Scientist: A lysine on one strand of our target, an archaeal dCTP deaminase, meets tyrosines from both CDR1 and CDR3 of a nanobody binder.

The target sequence is: MLSDSTILELIKNGKLVIENFIEDNITPNGYDVRVDEIFVEGLNNTFNIGSKKFFIVSTVEYFKFPEDIAGQIWLRTTWARKGIITGAGLIDAGFEGKLNIMSFNSSEKDLRIERGERYAQVIFIRLDKKPILPYGKRSGHYFGQSGIIR

The starting nanobody is: EVQLVESGGGVVQPGGSLRLSCAASGFIFSLRSMYWYRQAAGIERELIASINIGGSTLYVDSVKGRFTISRDNSENTMYLQMNSLRAEDTGLYYCASYEHNPELWVGGTKRYWGQGTLVTVSS

Computed backbone of the complex, before any changes:
């Protein structure tokens, strides 16, 4: 798990690219991503999340991971305390794109999440070796492909 | 084929205004969020404004209150009204759109760019 100093060094070296980066969103061991779009049943014109609804949060940040660094997505406690549950968020090494975070409102209440709010922390994990088939080549011409459902 | 074409750039004095347009084709415009990026010399492109399908907007602090993003779904066109322009607003302005795919656990989104339109703020 990489610390803030290593993450910042990788950004400065251009080995890790976080477009729309806000330095204040760096944590001791990660980076807090912000809400851009929320899809409820394929619709992105609402930030009101009904009780017991699945939804997808797309991030403001656009990532280019180096081929030797993977990531994990951890929901911020602010939202977990309100009953939001996320699916496990593995980010493959060499990933490029905005993050799409599958989520579920497990509470009995409608929740509101504003555009621009910090949603989840990304942690960064150095691989022991560069993979034989990097994400971009494994996915073919699929760079920028992620998420779910329209 | 997705195409995004920016226009409306030019040379303007500090304090002046410009209106940029982004004409879109090759996708259902009304069902996609649209984005303006800016690239100043020697730095990477940065998001400056976005507008979703419902008209909700997001601005970075450096342009908030001076720039207004809008869209006209009947014309498949997004706009950026830039007021009170400053020298630091000089750069290439790009529109962008993202295609989300259904494989969330694989990650990534496909991004489309326009060619950019140049805005120069100088006296």
């Amino acid at each position: 798990m990489l610390s803030d100093s290593t993450i910042l060094e990788l950004i400065k070296n251009g080995k890790l690219v976080i477009e729309n980066f806000i330095e204040d969103n760096i944590t001791p061991n990660g980076y807090d991503v912000r809400v851009d779009e929320i899809f409820v049943e394929g619709l992105n014109n609402t930030f009101n999340i009904g009780s017991k609804k699945f939804f997808i949060v797309s991030t403001v940040e656009y990532f280019k991971f180096p081929e030797d660094i993977a990531g994990q997505i951890w929901l911020r406690t602010t939202w977990a305390r309100k009953g939001i549950i996320t699916g496990a968020g593995l980010i493959d090494a060499g990933f490029e794109g905005k993050l799409n975070i599958m989520s579920f409102n497990s509470s009995e209440k409608d929740l509101r999440i504003e555009r621009g709010e910090r949603y989840a922390q990304v942690i960064f994990i150095r691989l022991d070796k560069k993979p034989i088939l990097p994400y971009g080549k494994r996915s073919g011409h699929y760079f920028g492909q992620s998420g779910i459902i329209r | 084929e997705v195409q995004l074409v920016e226009s409306g750039g030019g040379v303007v004095q500090p304090g002046g205004s410009l209106r940029l347009s982004c004409a879109a084709s090759g996708f259902i415009f009304s069902l996609r969020s649209m984005y303006w990026y800016r690239q100043a010399a020697g730095i990477e492109r940065e998001l400056i404004a976005s507008i979703n399908i419902g008209g909700s907007t997001l601005y970075v602090d450096s342009v908030k209150g001076r720039f207004t993003i809008s869209r006209d779904n009947s014309e498949n066109t997004m706009y950026l009204q830039m007021n009170s322009l400053r020298a630091e607003d000089t750069g290439l302005y790009y529109c962008a759109s993202y295609e989300h795919n259904p494989e969330l656990w694989v990650g990534g989104t496909k991004r489309y760019w326009g060619q950019g339109t140049l805005v120069t703020v100088s006296s």

Colleague: That lysine is the target's K98, numbering sequentially along each chain rather than by an antibody scheme. The site also includes the target's acidic D36 and E37, aromatic F39 and Y62, and loop residues N44 and R115. All structures and binding effects here come from computation, not measurement.

Scientist: Is N52T, in the binder's CDR2, a gain-of-affinity substitution?

Colleague: Yes, predicted affinity improves, making this the running best. N52 only grazes the target's N45, F47 and R115, whereas threonine rests against R115, perhaps helped by its methyl group. Elsewhere, the binder's G108 backbone gains a hydrogen bond to target Y135, while its H100 loses contact with target F39.

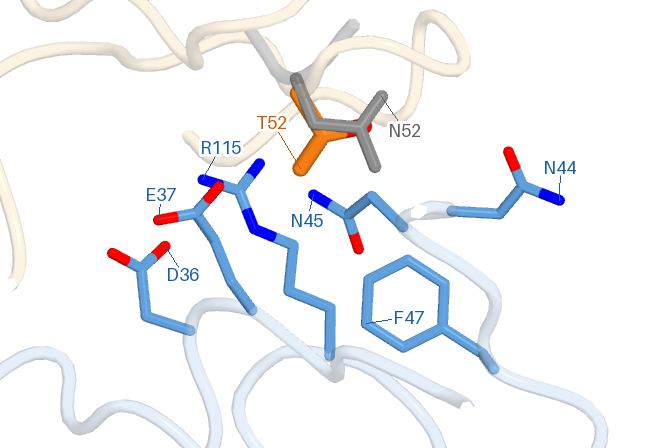
N52T, with the old side chain gray, the new one orange, and target residues including N45, F47 and R115 blue. Only one of the repeated predictions is pictured each time, with dashes for its possible hydrogen bonds; a bond that most other predictions lack is treated as absent in the text.

Scientist: Pick the word for binding with I51Y in CDR2 and R111I in CDR3: stronger or weaker?

Colleague: Much weaker, by prediction. The binder's R111 forms a salt bridge with target E19 and lies against target Y62, while I51 just brushes target R115. Isoleucine cannot keep that bridge, but the variant has no reliable pose, and either substitution could be responsible.

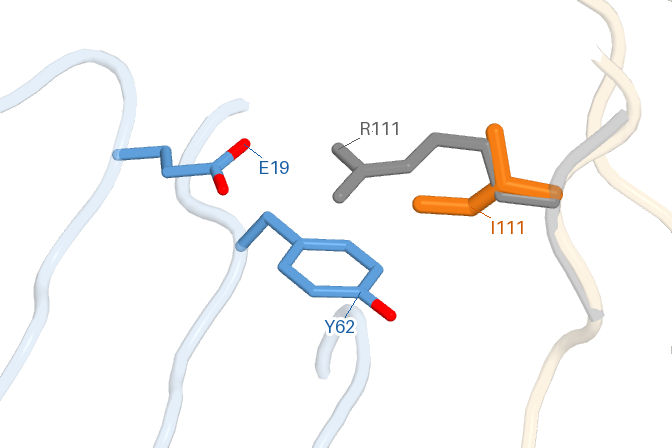
R111I laid onto the earlier design's pose, beside target E19 and Y62.

Scientist: Tell me if W105V, in CDR3, compromises binding.

Colleague: Yes, modelled binding is compromised, so tryptophan stays. Both side chains sit against the target's M102, so the contacts alone don't explain it. The smaller valine may simply bury less nonpolar surface.

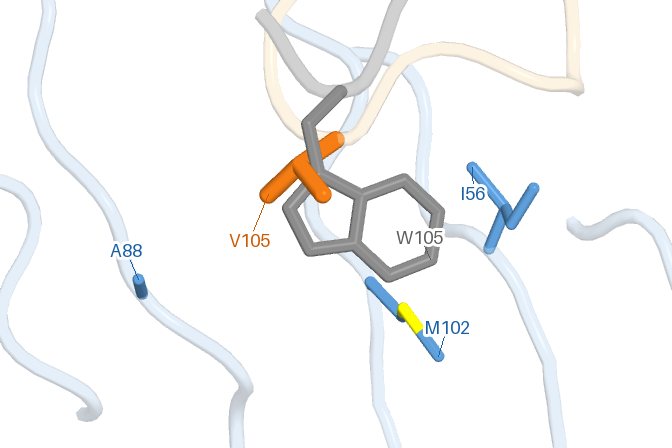
W105V with target I56, A88 and M102.

Scientist: What do I53S in CDR2 and G107M in CDR3 do to the strength of the complex?

Colleague: They are predicted to strengthen it, and both carry forward. I53 leans on the target's N44 and N45, whereas serine hydrogen-bonds to the side chain and backbone of N44, plausibly a better match for this polar loop. Binder position 107 only skims target F95 and Y135 either way, and the binder's H100 regains target F39. Neither substitution is tested alone, so the credit stays with the pair.

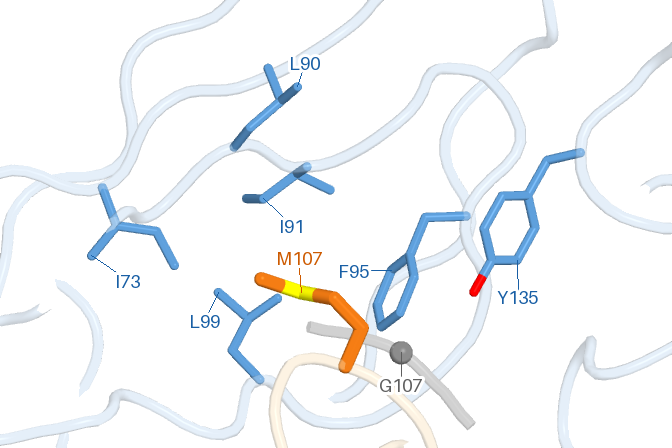
G107M among target residues including L90, F95 and Y135.

Scientist: Rank L31T in CDR1 plus M107L against the running best: which binds the target more strongly?

Colleague: Neither; they look about equivalent in the predictions, so the running best stands. The pose shifts, and the binder's T31 backbone hydrogen-bonds to target N44, which L31 hardly reaches. Meanwhile, the binder's S33 loses a hydrogen bond to N44, and L107 finds no lasting contact. These changes may offset one another.

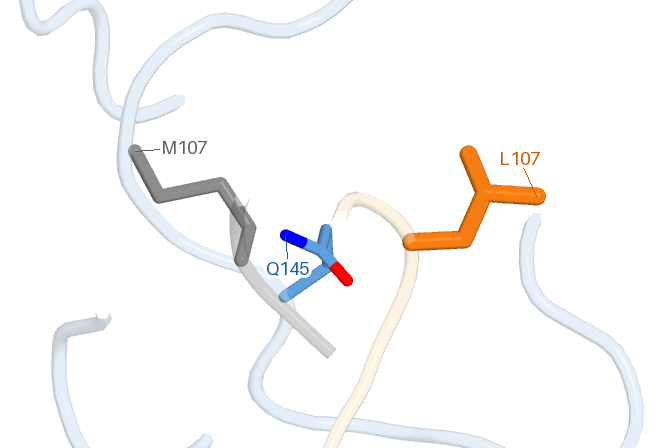
M107L with target Q145, the old binder laid onto the new pose.

Scientist: Does G54E in CDR2, together with R111W, bring a gain of affinity?

Colleague: No, predicted affinity falls sharply, and the variant cannot be placed with confidence. Tryptophan removes the charge that pairs with target E19. Glutamate adds bulk and charge where glycine lightly touches target N44 and N45. Either could hurt.

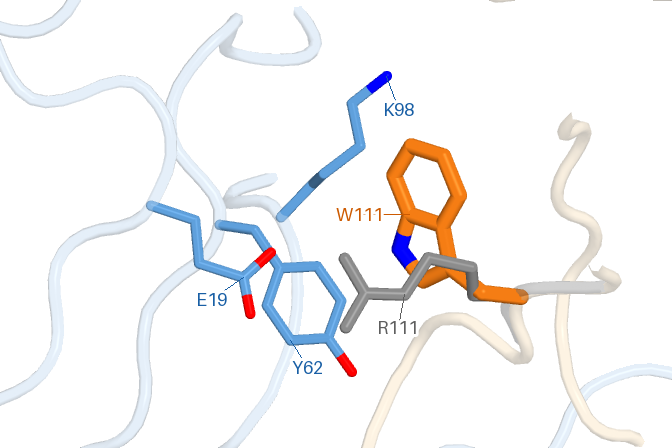
R111W laid onto the earlier design's pose, with target E19, Y62 and K98.

Scientist: Is binding stronger or weaker with S33N, in CDR1?

Colleague: Far weaker, as computed. The binder's S33 nestles against target E37 and hydrogen-bonds to it and to target N44. Asparagine can also form hydrogen bonds, so its extra size may be the trouble, though there is no trustworthy pose to confirm that.

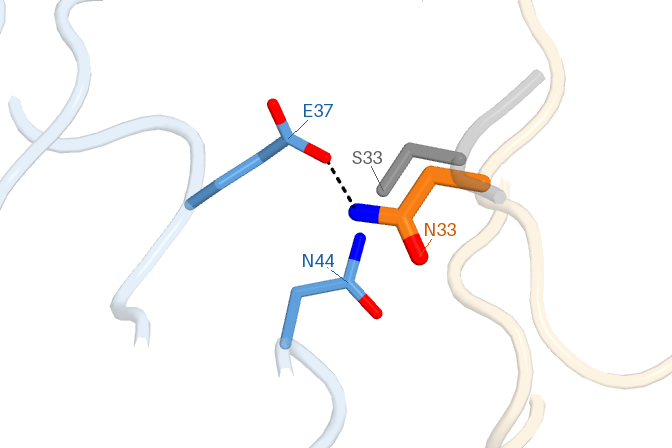
S33N beside target E37 and N44.

Scientist: Tell me if S50L in CDR2 with Y98L in CDR3 compromises binding.

Colleague: Yes, predicted binding is severely compromised, and no dependable pose emerges. The binder's S50 hydrogen-bonds to target R115, which a leucine side chain cannot do. Its Y98 lies against target Y62 and K98, where leucine offers no flat ring. The two effects cannot be separated here.

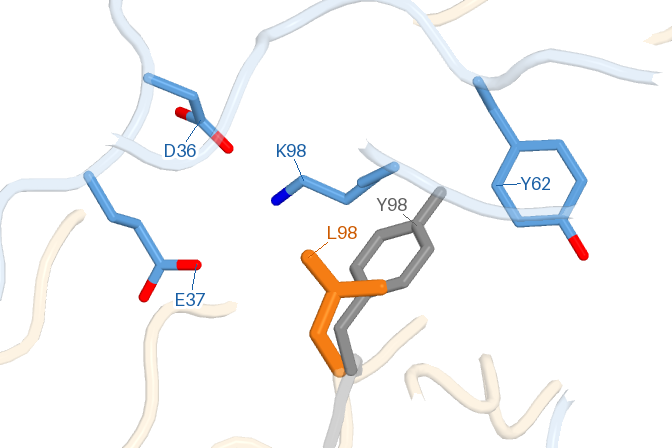
Y98L laid onto the earlier design's pose, with target D36, E37, Y62 and K98.

Scientist: What do L31V in CDR1 and P102L in CDR3 do to the strength of the complex?

Colleague: They strengthen the modelled complex, and both join the running best. The binder's P102 has no consistent partner, but leucine settles onto the target's F39 and I56, a hydrophobic patch suited to it. The binder also gains backbone hydrogen bonds from V31 to target N44 and from M107 to target Y135, while S33 loses its bond to N44. Covering the patch is a plausible explanation, but no variant isolates it.

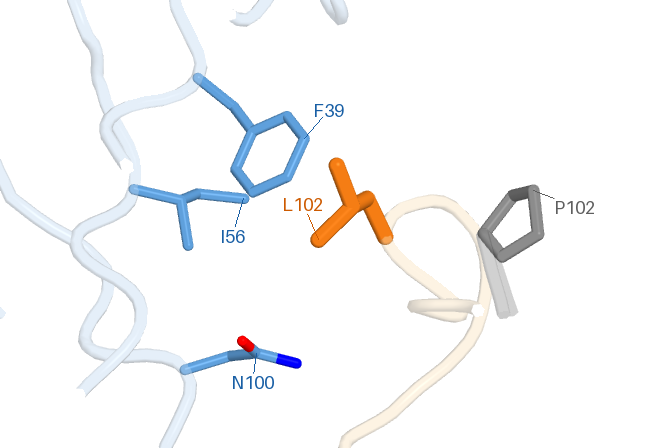
P102L with target F39, I56 and N100.

Scientist: Rank Y98D against the running best: which binds more strongly?

Colleague: The running best, by a wide predicted margin. Aspartate makes a salt bridge with the target's K98 but gives up tyrosine's packing against that lysine and target Y62. The binder's R111 also ends up near the like-charged K98. The ring seems worth more here than a charge pair.

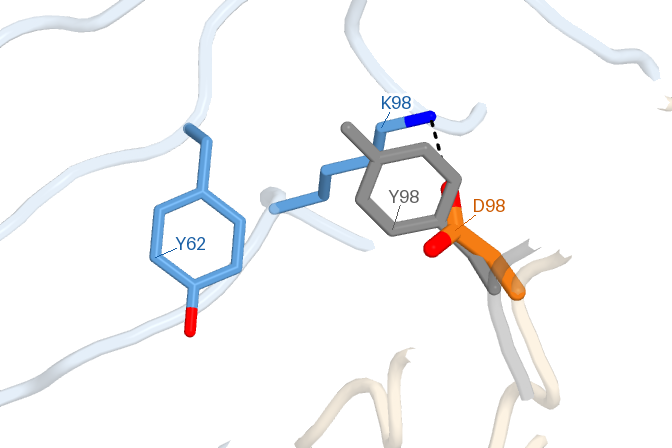
Y98D beside target Y62 and K98.

Scientist: Is T57R, in CDR2, a gain-of-affinity substitution?

Colleague: No, computed affinity is essentially unchanged, and threonine stays. Either residue makes only glancing contact with the target's R115, which may be why the added positive charge matters so little.

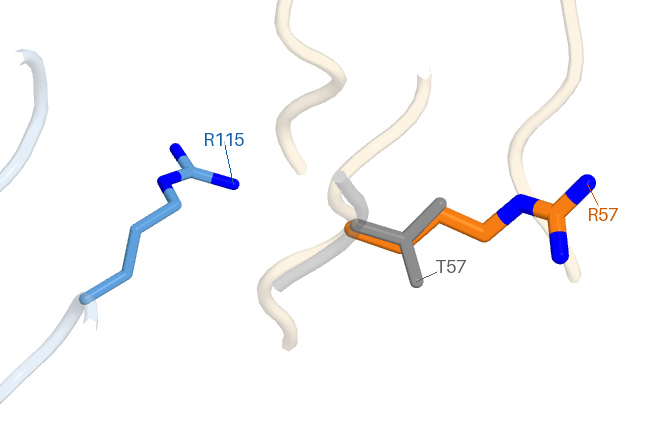
T57R with target R115.

Scientist: Pick the word for binding with S33Y and Y35H, both in CDR1: stronger or weaker?

Colleague: Weaker, and greatly so in the prediction. The binder's Y35 hydrogen-bonds to the target's D36, E37 and K98, while the shorter histidine scarcely reaches the target. Y33 spreads over target D36, E37, N44, F47 and R115 but lacks serine's hydrogen bond to E37. The pose moves, and the binder loses backbone bonds from S56 to target R115 and from M107 to target Y135. The added packing apparently cannot replace this polar network.

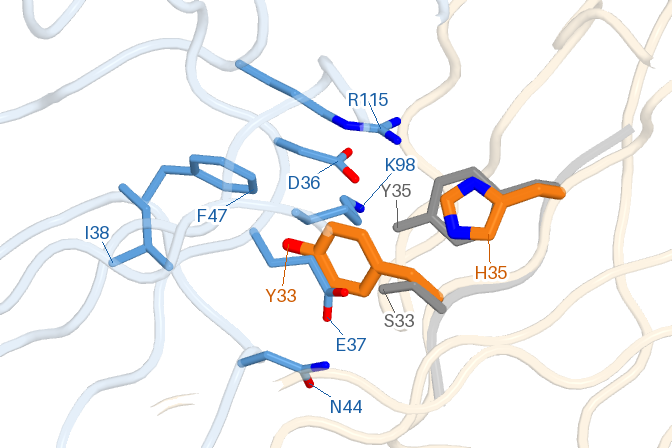
S33Y and Y35H among target residues including D36, E37, K98 and R115.

Scientist: Tell me if Y98E with T109F, both in CDR3, compromises binding.

Colleague: Yes, binding is expected to suffer badly. Glutamate forms a salt bridge with target K98 but sits near the target's D36 and E37, which probably repel it. F109 lies against target Y62 and K98, giving up threonine's hydrogen bond to the K98 backbone. The binder's Y35 and H100 also lose their hold on K98, and its M107 loses the bond to target Y135. Both substitutions may contribute.

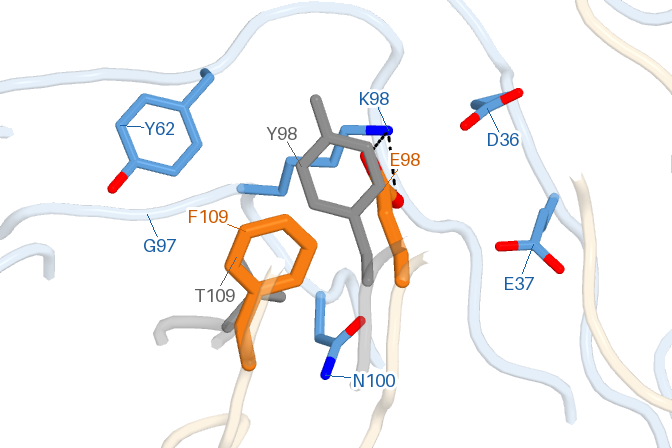
T109F and Y98E with target residues including D36, E37, Y62 and K98.

Scientist: What do Y35K in CDR1 and V106Q in CDR3 do to the complex?

Colleague: They weaken it greatly, according to the prediction. Lysine trades tyrosine's hydrogen bonds for a salt bridge with target D36, bringing positive charge close to target K98 and R115. The pose shifts, and Q106 contacts target L90 and I91 in place of valine's backbone bond to target Y135. A surface of mixed charge may suit neutral tyrosine better, though Y35K is not tested alone.

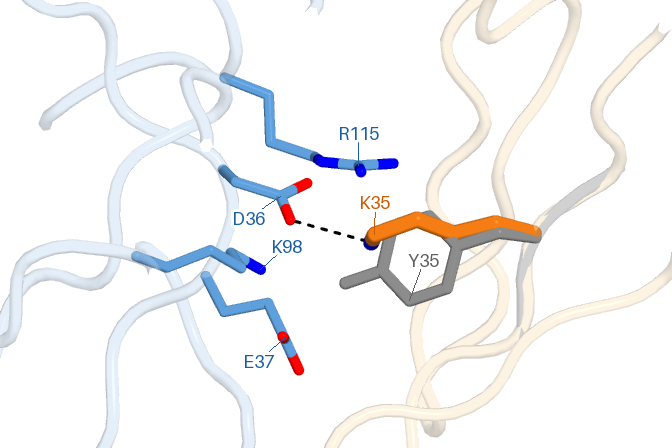
Y35K with target D36, E37, K98 and R115.

Scientist: Rank L58E in CDR2 plus Y98Q against the running best.

Colleague: The running best is predicted to bind far more strongly. The variant replaces both the leucine resting on target R115 and the ring against target Y62 and K98. Glutamate could in principle pair with arginine, but without a credible pose, the contacts cannot tell us which substitution costs more.

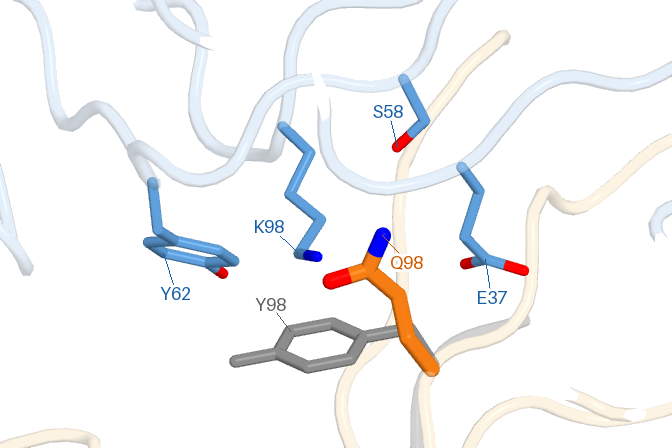
Y98Q laid onto the earlier design's pose, with target E37, S58, Y62 and K98.

Scientist: Which design comes out best overall?

Colleague: The one carrying L31V, N52T, I53S, P102L and G107M. It is predicted to bind far better than the start, with moderate confidence in the modelled interface.

Its sequence is: EVQLVESGGGVVQPGGSLRLSCAASGFIFSVRSMYWYRQAAGIERELIASITSGGSTLYVDSVKGRFTISRDNSENTMYLQMNSLRAEDTGLYYCASYEHNLELWVMGTKRYWGQGTLVTVSS

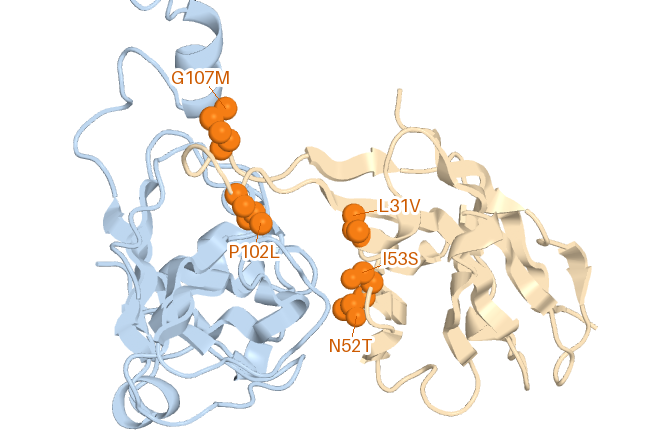
The whole final complex, with the target pale blue, the binder pale orange, and side chains that differ from the start as orange spheres.

Scientist: So what does this target want from a binder?

Colleague: The predictions favor neutral hydrogen-bonding groups and rings around the target's charged D36, E37 and K98. On the binder, that means a small serine at 33 and tyrosines at 35 and 98, supported by H100 and T109. The binder's S50, T52, S56 and L58 gather around target R115, and its R111 pairs with target E19. The favored design also offers a polar S53 to target N44, a hydrophobic L102 to target F39 and I56, and a large W105 to target M102.

Single substitutions support the choices at binder positions 33, 52, 98 and 105, while the rest depend on paired substitutions or contacts alone. With that caution, the predictions argue against enlarging 33, shrinking 105, removing the positive charge at 111, or swapping either tyrosine for a charged residue, even when a salt bridge is on offer.